# Fifteen Mutants of a Minibinder for an E3 Ubiquitin Ligase

The target is E3 ubiquitin-protein ligase NRDP1-like, from Mesangiospermae.

Target sequence: MGFDNECILNIQSLAGEYFCPVCRLLVYPNEALQSQCTHLYCKPCLTYVVSTTRACPYDGYLVTEADSKPLVESNKMLADTIGKIAVHCLYHRSGCTWQGPLSECTAHCSGCAFGNSPVVCNRCGIQIVHRQVQEHAQNCPSVQPQAQQAKGGQDTAAAGTTAAAENEQLYEPGPF

Starting binder: SPKYSSERSYFYFRMFEVYAKVMQNPKLSAKARRKARRIYQRRLKESLNMSIEELKELLEEIRELAEN

Folding the sequences together gives this model.
Amino acid sequence: MGFDNECILNIQSLAGEYFCPVCRLLVYPNEALQSQCTHLYCKPCLTYVVSTTRACPYDGYLVTEADSKPLVESNKMLADTIGKIAVHCLYHRSGCTWQGPLSECTAHCSGCAFGNSPVVCNRCGIQIVHRQVQEHAQNCPSVQPQAQQAKGGQDTAAAGTTAAAENEQLYEPGPF
Amino acid sequence: SPKYSSERSYFYFRMFEVYAKVMQNPKLSAKARRKARRIYQRRLKESLNMSIEELKELLEEIRELAEN
């Protein structure tokens, strides 16, 4: 999905259009899609809009997958601008002091030892490593997402993403 | 841990989810759906700078549009 807004150093200085209109997270420029009306989406969020309203949440213009292009192809300058935004490591709350441009953050996080820091789910009590939080949140046995129980459409993927984002608040450092 | 983006993203996604149900509801008039769309689009831009308390209030405002 998009980048954790709590890890953005100066979020108040950023243009609102850099954020996905569904999950409201900063888009990853190398994964973002730009619609015909020029707004930016996370790919799963664009799929959800197309499957439900078919209209951009900002302006109501028709949104289709066919007319949506990777941001790096449709506006490379904007992709580069977003990629330079200063951020913390995703594992900053586990103690990582890394700061750098968003474009370098994924590479840092993939090798970051703080991603292996233990955390404990406050809902089910399972100890996992910090990098597993988002996946666990989608599969936590104590979570009952309303969208997954409602039979209809293709709401499950977007609901799973929202549940993952909420559940990150529920993880505490593990015992050491 | 303080309130952070994961909690905020829950409210943003829930707001879109409720809005999408309003726009797909055949029992609502076209006028009611257009009103809901205008309110949602205006408030969406403001929502990035809201506190968690303000986001809870906004979600309830959007839910009330689904009921009217």

Every structure here is computed, and every verdict on binding is a prediction drawn from those modelled complexes; nothing was measured.

## 1. P2L

**Problem.** Position 2 lies in the binder's N-terminal loop, where P2 has no steady contact with the target. The replacement puts leucine there. Is predicted binding gained or reduced with P2L?

**Solution.** Neither; it's unchanged in the model, and the starting design stays the best so far. L2 now rests against the target's R93, and the binder shifts a little in its site. Leucine is greasy and R93 is charged, so the new contact is probably worth little.

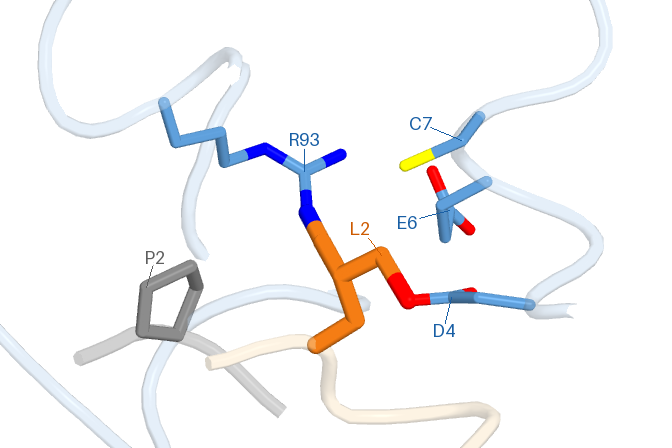
P2L, with the old binder laid onto the new pose: old side chain gray, new one orange, and target residues including R93 and E6 blue. The close-ups each come from a single predicted structure, whose polar contacts are dashed; a bond that most other predictions lack is treated as absent in the text.

## 2. S9Y/R14S/A20L/Q24H

**Problem.** Four replacements fall along helix 1. S9 only grazes the target's C23 and L25, and R14 touches nothing steadily. A20 and Q24 both lie against the target's T52. Is the S9Y/R14S/A20L/Q24H variant a weaker or stronger partner for the target?

**Solution.** Weaker, it appears, and by a large predicted margin. The model finds no trustworthy placement for this mutant, so there are no new contacts to read. One possible reason is bulk: tyrosine and leucine are much larger than the serine and alanine they replace. The four changes came together, so none can be singled out. The starting design remains the best so far.

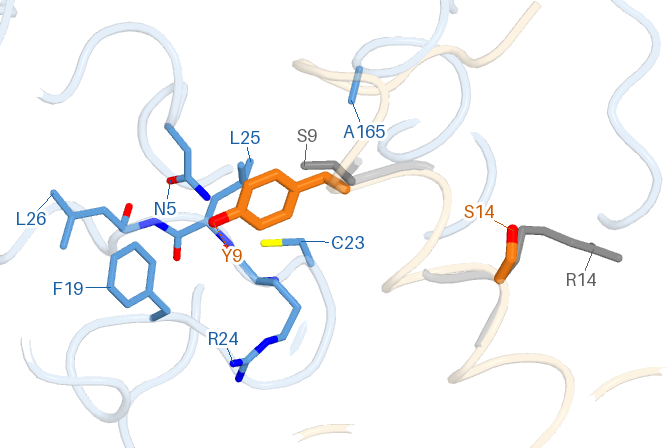
S9Y and R14S, with the variant laid onto the earlier design's pose, near target residues C23, R24 and L25.

## 3. K3Q/Y12H/E17N/Q24Y

**Problem.** K3, in the N-terminal loop, brushes the target's E6. On helix 1, Y12 lies against the target's C23 and R24, E17 grazes its Y48, and Q24 again sits on its T52. Any predicted binding penalty from K3Q/Y12H/E17N/Q24Y?

**Solution.** Yes, a penalty, and a large one in the model. Once more no reliable pose emerges, so the new side chains cannot be assigned contacts. K3Q does remove a positive charge near the acidic E6, which may hurt, but the group hides each member's share. The starting design is still the best so far.

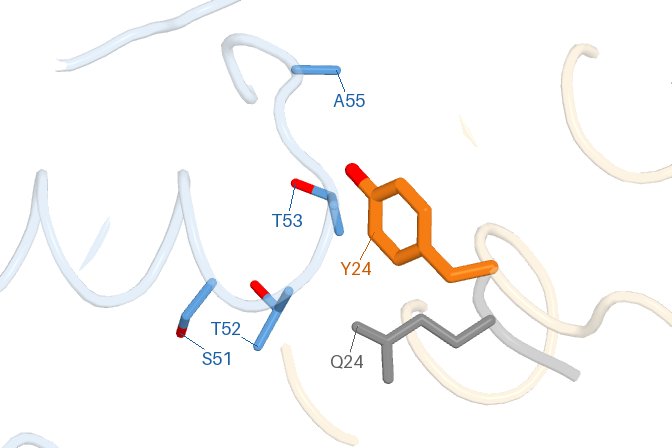
Q24Y, with the variant laid onto the earlier design's pose, near target residues S51, T52 and T53.

## 4. F13M

**Problem.** F13 is on helix 1, facing the target's V22, in a loop, and Y48, in a helix. Methionine takes its place. Is predicted binding gained or reduced with F13M?

**Solution.** Gained, plainly, according to the model. M13 keeps both V22 and Y48 and adds the target's C23, while the binder shifts slightly. Methionine is greasy like phenylalanine but more flexible, which may let it fit this patch more closely. F13M is carried forward, and the M13 binder is now the best design so far.

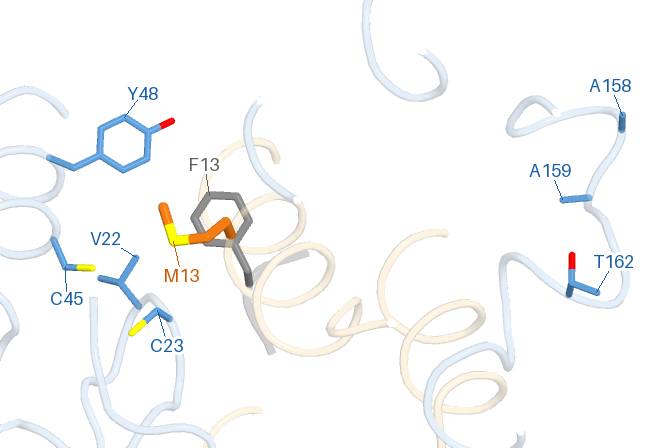
F13M, with target residues V22, C23 and Y48 among those drawn.

## 5. K21E

**Problem.** K21, on helix 1, has no steady contact with the target. Glutamate reverses its charge. Is the K21E variant a weaker or stronger partner for the target?

**Solution.** Apparently neither, by the prediction. E21 touches nothing steadily either, though the pose moves a little. A side chain that meets no partner probably has little to lose from a change of charge. The M13 binder stays the best design so far.

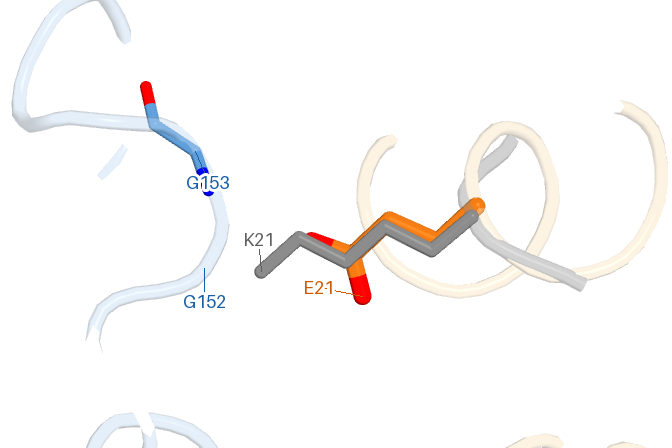
K21E, with target residues G152 and G153 drawn.

## 6. S5V

**Problem.** S5 sits in the N-terminal loop. In the starting design it bonds to the target's D4, but in the M13 binder it has no steady contact. Any predicted binding penalty from S5V?

**Solution.** None, and no bonus either. V5 settles against the target's Y171, and the backbone of the binder's Y4 gains a hydrogen bond to the target's R93 as the pose shifts. Valine is small, so it probably covers only a little of the tyrosine ring. The contacts look richer, yet the predicted binding doesn't follow them. The best design so far is unchanged.

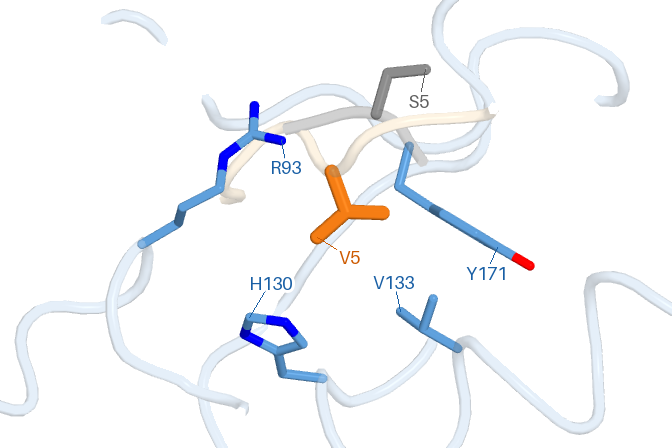
S5V, with the old binder laid onto the new pose, near target residues R93 and Y171.

## 7. Q41A/I52F

**Problem.** Q41, on helix 2, lies against the target's Y58. I52, at helix 3, lies against the target's N167. Alanine and phenylalanine replace them. Is predicted binding gained or reduced with Q41A/I52F?

**Solution.** Neither; it's unchanged in the model. A41 still rests against Y58, while F52 loses N167 and finds no steady partner. Elsewhere the binder's E17 reaches the target's Y48 and its Y40 reaches P57, but its L48 leaves R24. These gains and losses may roughly cancel. The M13 binder remains the best design so far.

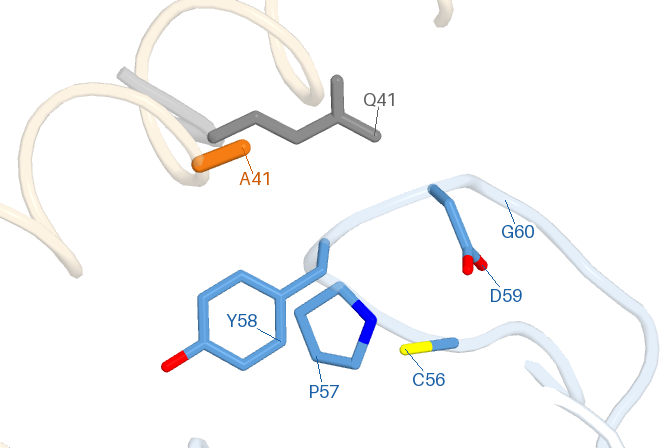
Q41A, with target residues P57, Y58 and D59 among those drawn.

## 8. R8H/Y10R/Q24M/R37L

**Problem.** On helix 1, R8 grazes the target's E6, Y10 has no steady contact, and Q24 lies against T52 while its side chain hydrogen-bonds to that residue's backbone. R37, on helix 2, touches nothing steadily. Is the R8H/Y10R/Q24M/R37L variant a weaker or stronger partner for the target?

**Solution.** Weaker, it appears, and plainly so in the prediction. M24 still covers T52 but loses the hydrogen bond, as expected when a greasy side chain replaces a polar one. H8 and L37 have no steady contact, and R10 only brushes the target's E172. The binder's M13 also leaves Y48, and its L48 leaves R24, despite new contacts from Y4, E17 and Y40. The lost bond may contribute, but four replacements share the result. The M13 binder stays the best design so far.

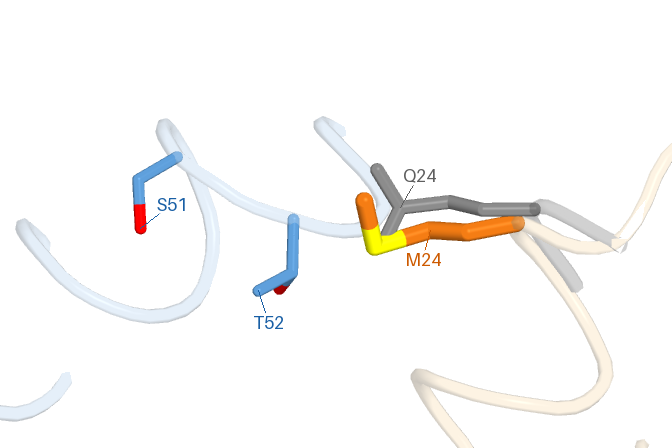
Q24M, with target residues S51 and T52 drawn.

## 9. R8Y

**Problem.** Position 8, on helix 1, is now changed alone. R8 grazes the target's E6, and tyrosine replaces it. Any predicted binding penalty from R8Y?

**Solution.** Yes, a penalty, and a large one in the model. Y8 has no steady contact, and the binder lands in a different pose altogether. Arginine's positive charge suits an acidic neighbour such as E6, and tyrosine lacks it. Still, so light a contact hardly explains so large a drop. The best design so far does not change.

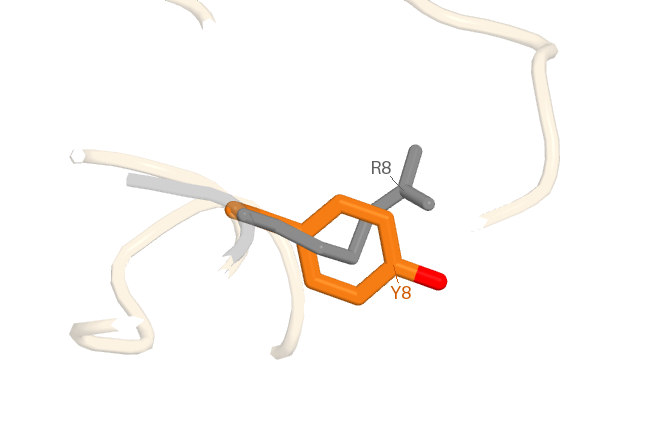
R8Y, with the old binder laid onto the new pose and no target residue close enough to be drawn.

## 10. M23L/N49S

**Problem.** M23, on helix 1, lies against the target's T53. N49, on helix 2, hydrogen-bonds to the target's Q12. Is predicted binding gained or reduced with M23L/N49S?

**Solution.** Neither; it's unchanged in the model. L23 keeps T53, as one greasy side chain of similar size standing in for another might. S49 is shorter than asparagine and loses Q12, with no visible cost to the pair. The M13 binder is still the best design so far.

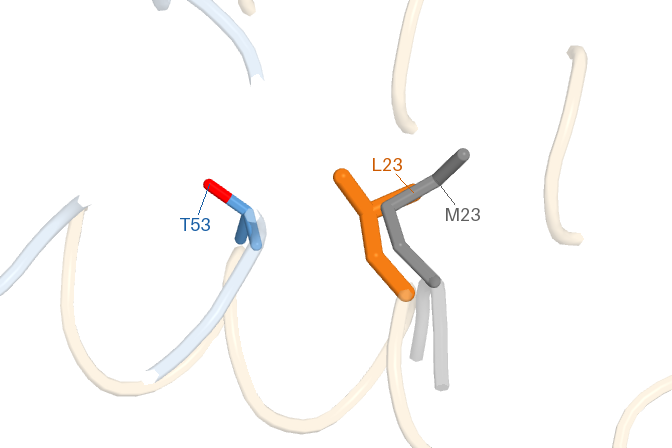
M23L, with target residue T53 drawn.

## 11. S5Y/R43Y

**Problem.** S5, in the N-terminal loop, and R43, on helix 2, both lack steady contacts in the M13 binder. Tyrosine replaces each. Is the S5Y/R43Y variant a weaker or stronger partner for the target?

**Solution.** Stronger, it appears, by a plain predicted margin. Y5 lies against the target's L170, and Y43 against its R24. The pose shifts: the binder's Y4 meets E172, its E17 meets Y48, and the Y40 side chain hydrogen-bonds to the backbone of P21. In exchange, A20 leaves T52, Q41 leaves Y58 and L48 leaves R24. Two broad aromatic rings probably offer more surface than the residues they replace, though the pair can't be split. Both replacements are carried forward, alongside M13, in the new best design so far.

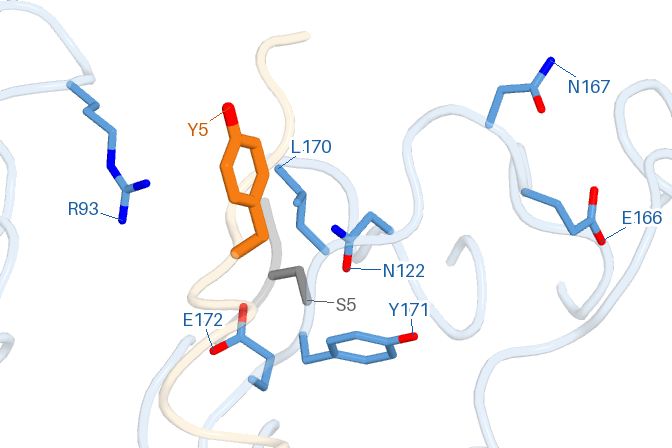
S5Y, with target residues L170, Y171 and E172 among those drawn.

## 12. P2L/M13F

**Problem.** P2, in the loop, again has no steady contact. M13, on helix 1, lies against the target's V22 and C23. One replacement brings in leucine; the other restores the original phenylalanine. Any predicted binding penalty from P2L/M13F?

**Solution.** None, and no bonus either. L2 rests against the target's V119, and its backbone pairs with the backbones of P118 and V120. F13, however, leaves V22 and C23 and only skims Q146, while the binder's Y4 and Y12 lose E172 and C23. Gains at the loop may offset losses on the helix, but the pair doesn't prove it. The best design so far stands, with P2 and M13.

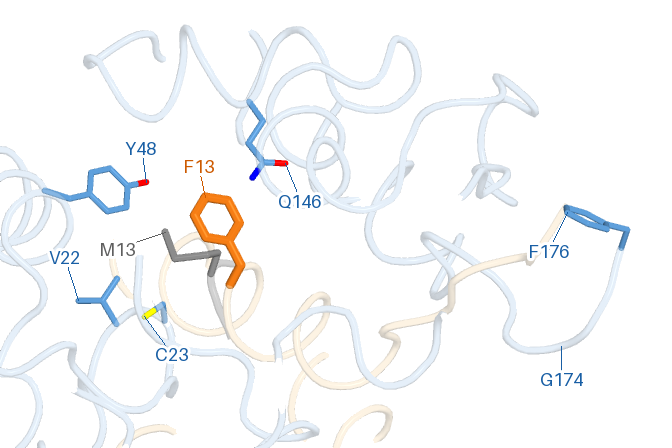
M13F, with target residues V22, C23, Y48 and Q146 among those drawn.

## 13. P2L/R8K/F11Y/L65I

**Problem.** None of these four has a steady contact in the best design so far: P2 in the loop, R8 and F11 on helix 1, and L65 on helix 3. Is predicted binding gained or reduced with P2L/R8K/F11Y/L65I?

**Solution.** Gained, plainly, in the model. Only L2 makes a new steady contact, against the target's P173; K8, Y11 and I65 make none. Leucine and proline are both greasy, so that contact is a plausible help, and K8 keeps arginine's positive charge. Neither point isolates the cause. All four replacements are carried forward in the new best design so far.

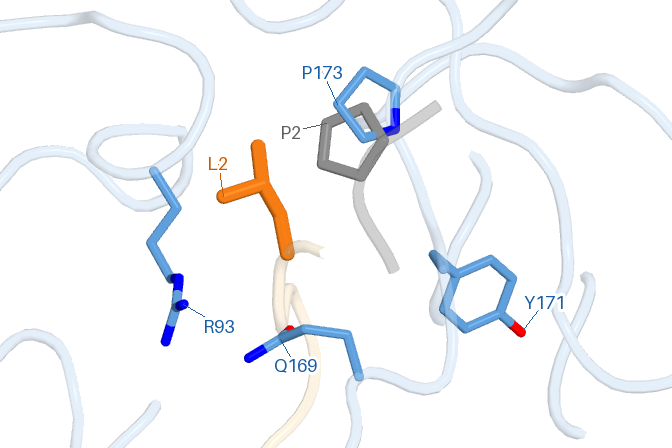
P2L, with the old binder laid onto the new pose, near target residues R93, Y171 and P173.

## 14. L2I

**Problem.** L2, in the N-terminal loop, now lies against the target's P173. Isoleucine replaces it. Is the L2I variant a weaker or stronger partner for the target?

**Solution.** Apparently neither, by the prediction. I2 moves to the target's V119, and the binder's Y10 picks up R123 as the pose shifts. Leucine and isoleucine are alike in size and greasiness, which probably explains the tie. The best design so far keeps L2.

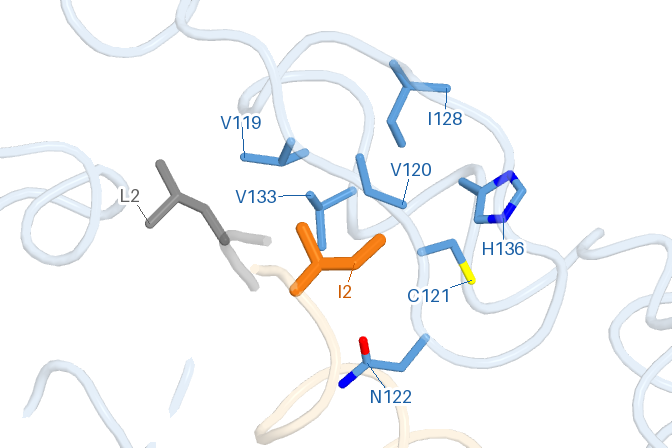
L2I, with the old binder laid onto the new pose, near target residues V119, V120 and N122.

## 15. L28K

**Problem.** L28 sits in a loop of the binder and has no steady contact with the target. Lysine replaces it. Any predicted binding penalty from L28K?

**Solution.** None, and no bonus either. K28 touches nothing steadily, though the binder's Y10 again gains the target's R123 in a shifted pose. Away from the interface, a charged side chain probably matters little to the target. L28 stays.

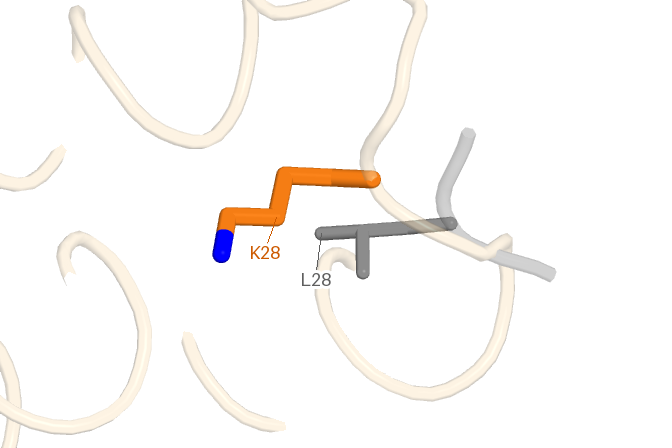
L28K, with no target residue close enough to be drawn.

## The best design overall

The best design is the P2L/R8K/F11Y/L65I mutant, which also carries F13M, S5Y and R43Y. It is predicted to bind far more strongly than the starting binder, and its modelled interface is confident.

Final binder: SLKYYSEKSYYYMRMFEVYAKVMQNPKLSAKARRKARRIYQRYLKESLNMSIEELKELLEEIREIAEN

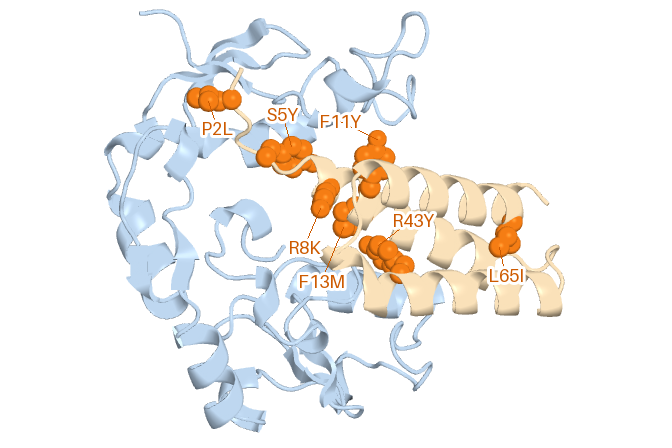
The whole final complex, target pale blue and binder pale orange, with side chains that differ from the start as orange spheres.

## What this target wants from a binder

The predictions favor a greasy and aromatic core on helix 1. In the final model, M13 and F16 cover the target's V22 and Y48, and Y12 lies against C23, R24 and L25. Methionine at 13 beats phenylalanine when changed alone, but the return to phenylalanine alongside P2L costs nothing, so that preference is moderate. F16 was never replaced, and its importance is read from contacts only.

Helix 2 needs a mixture. L44 supplies grease against P21, P57 and Y58, while Y40 and Q41 add side-chain hydrogen bonds to the target's backbone. Y43 covers R24, but its benefit was seen only together with S5Y. Q41A and N49S, each tried in a pair, brought no predicted loss.

In the N-terminal loop, Y4 reaches a pocket of contacts that includes R93, V119 and Y171. Position 2 accepts leucine or isoleucine equally well.

Some changes look best avoided. Position 8 seems to want a positive charge: tyrosine alone is costly, histidine appears in a weaker group, and lysine in a stronger one. At 24, glutamine is the safer choice, since histidine, tyrosine and methionine all appear in weaker groups, though never alone. Positions 21 and 28 make no steady contact and tolerate a change of charge, so they offer freedom rather than predicted affinity.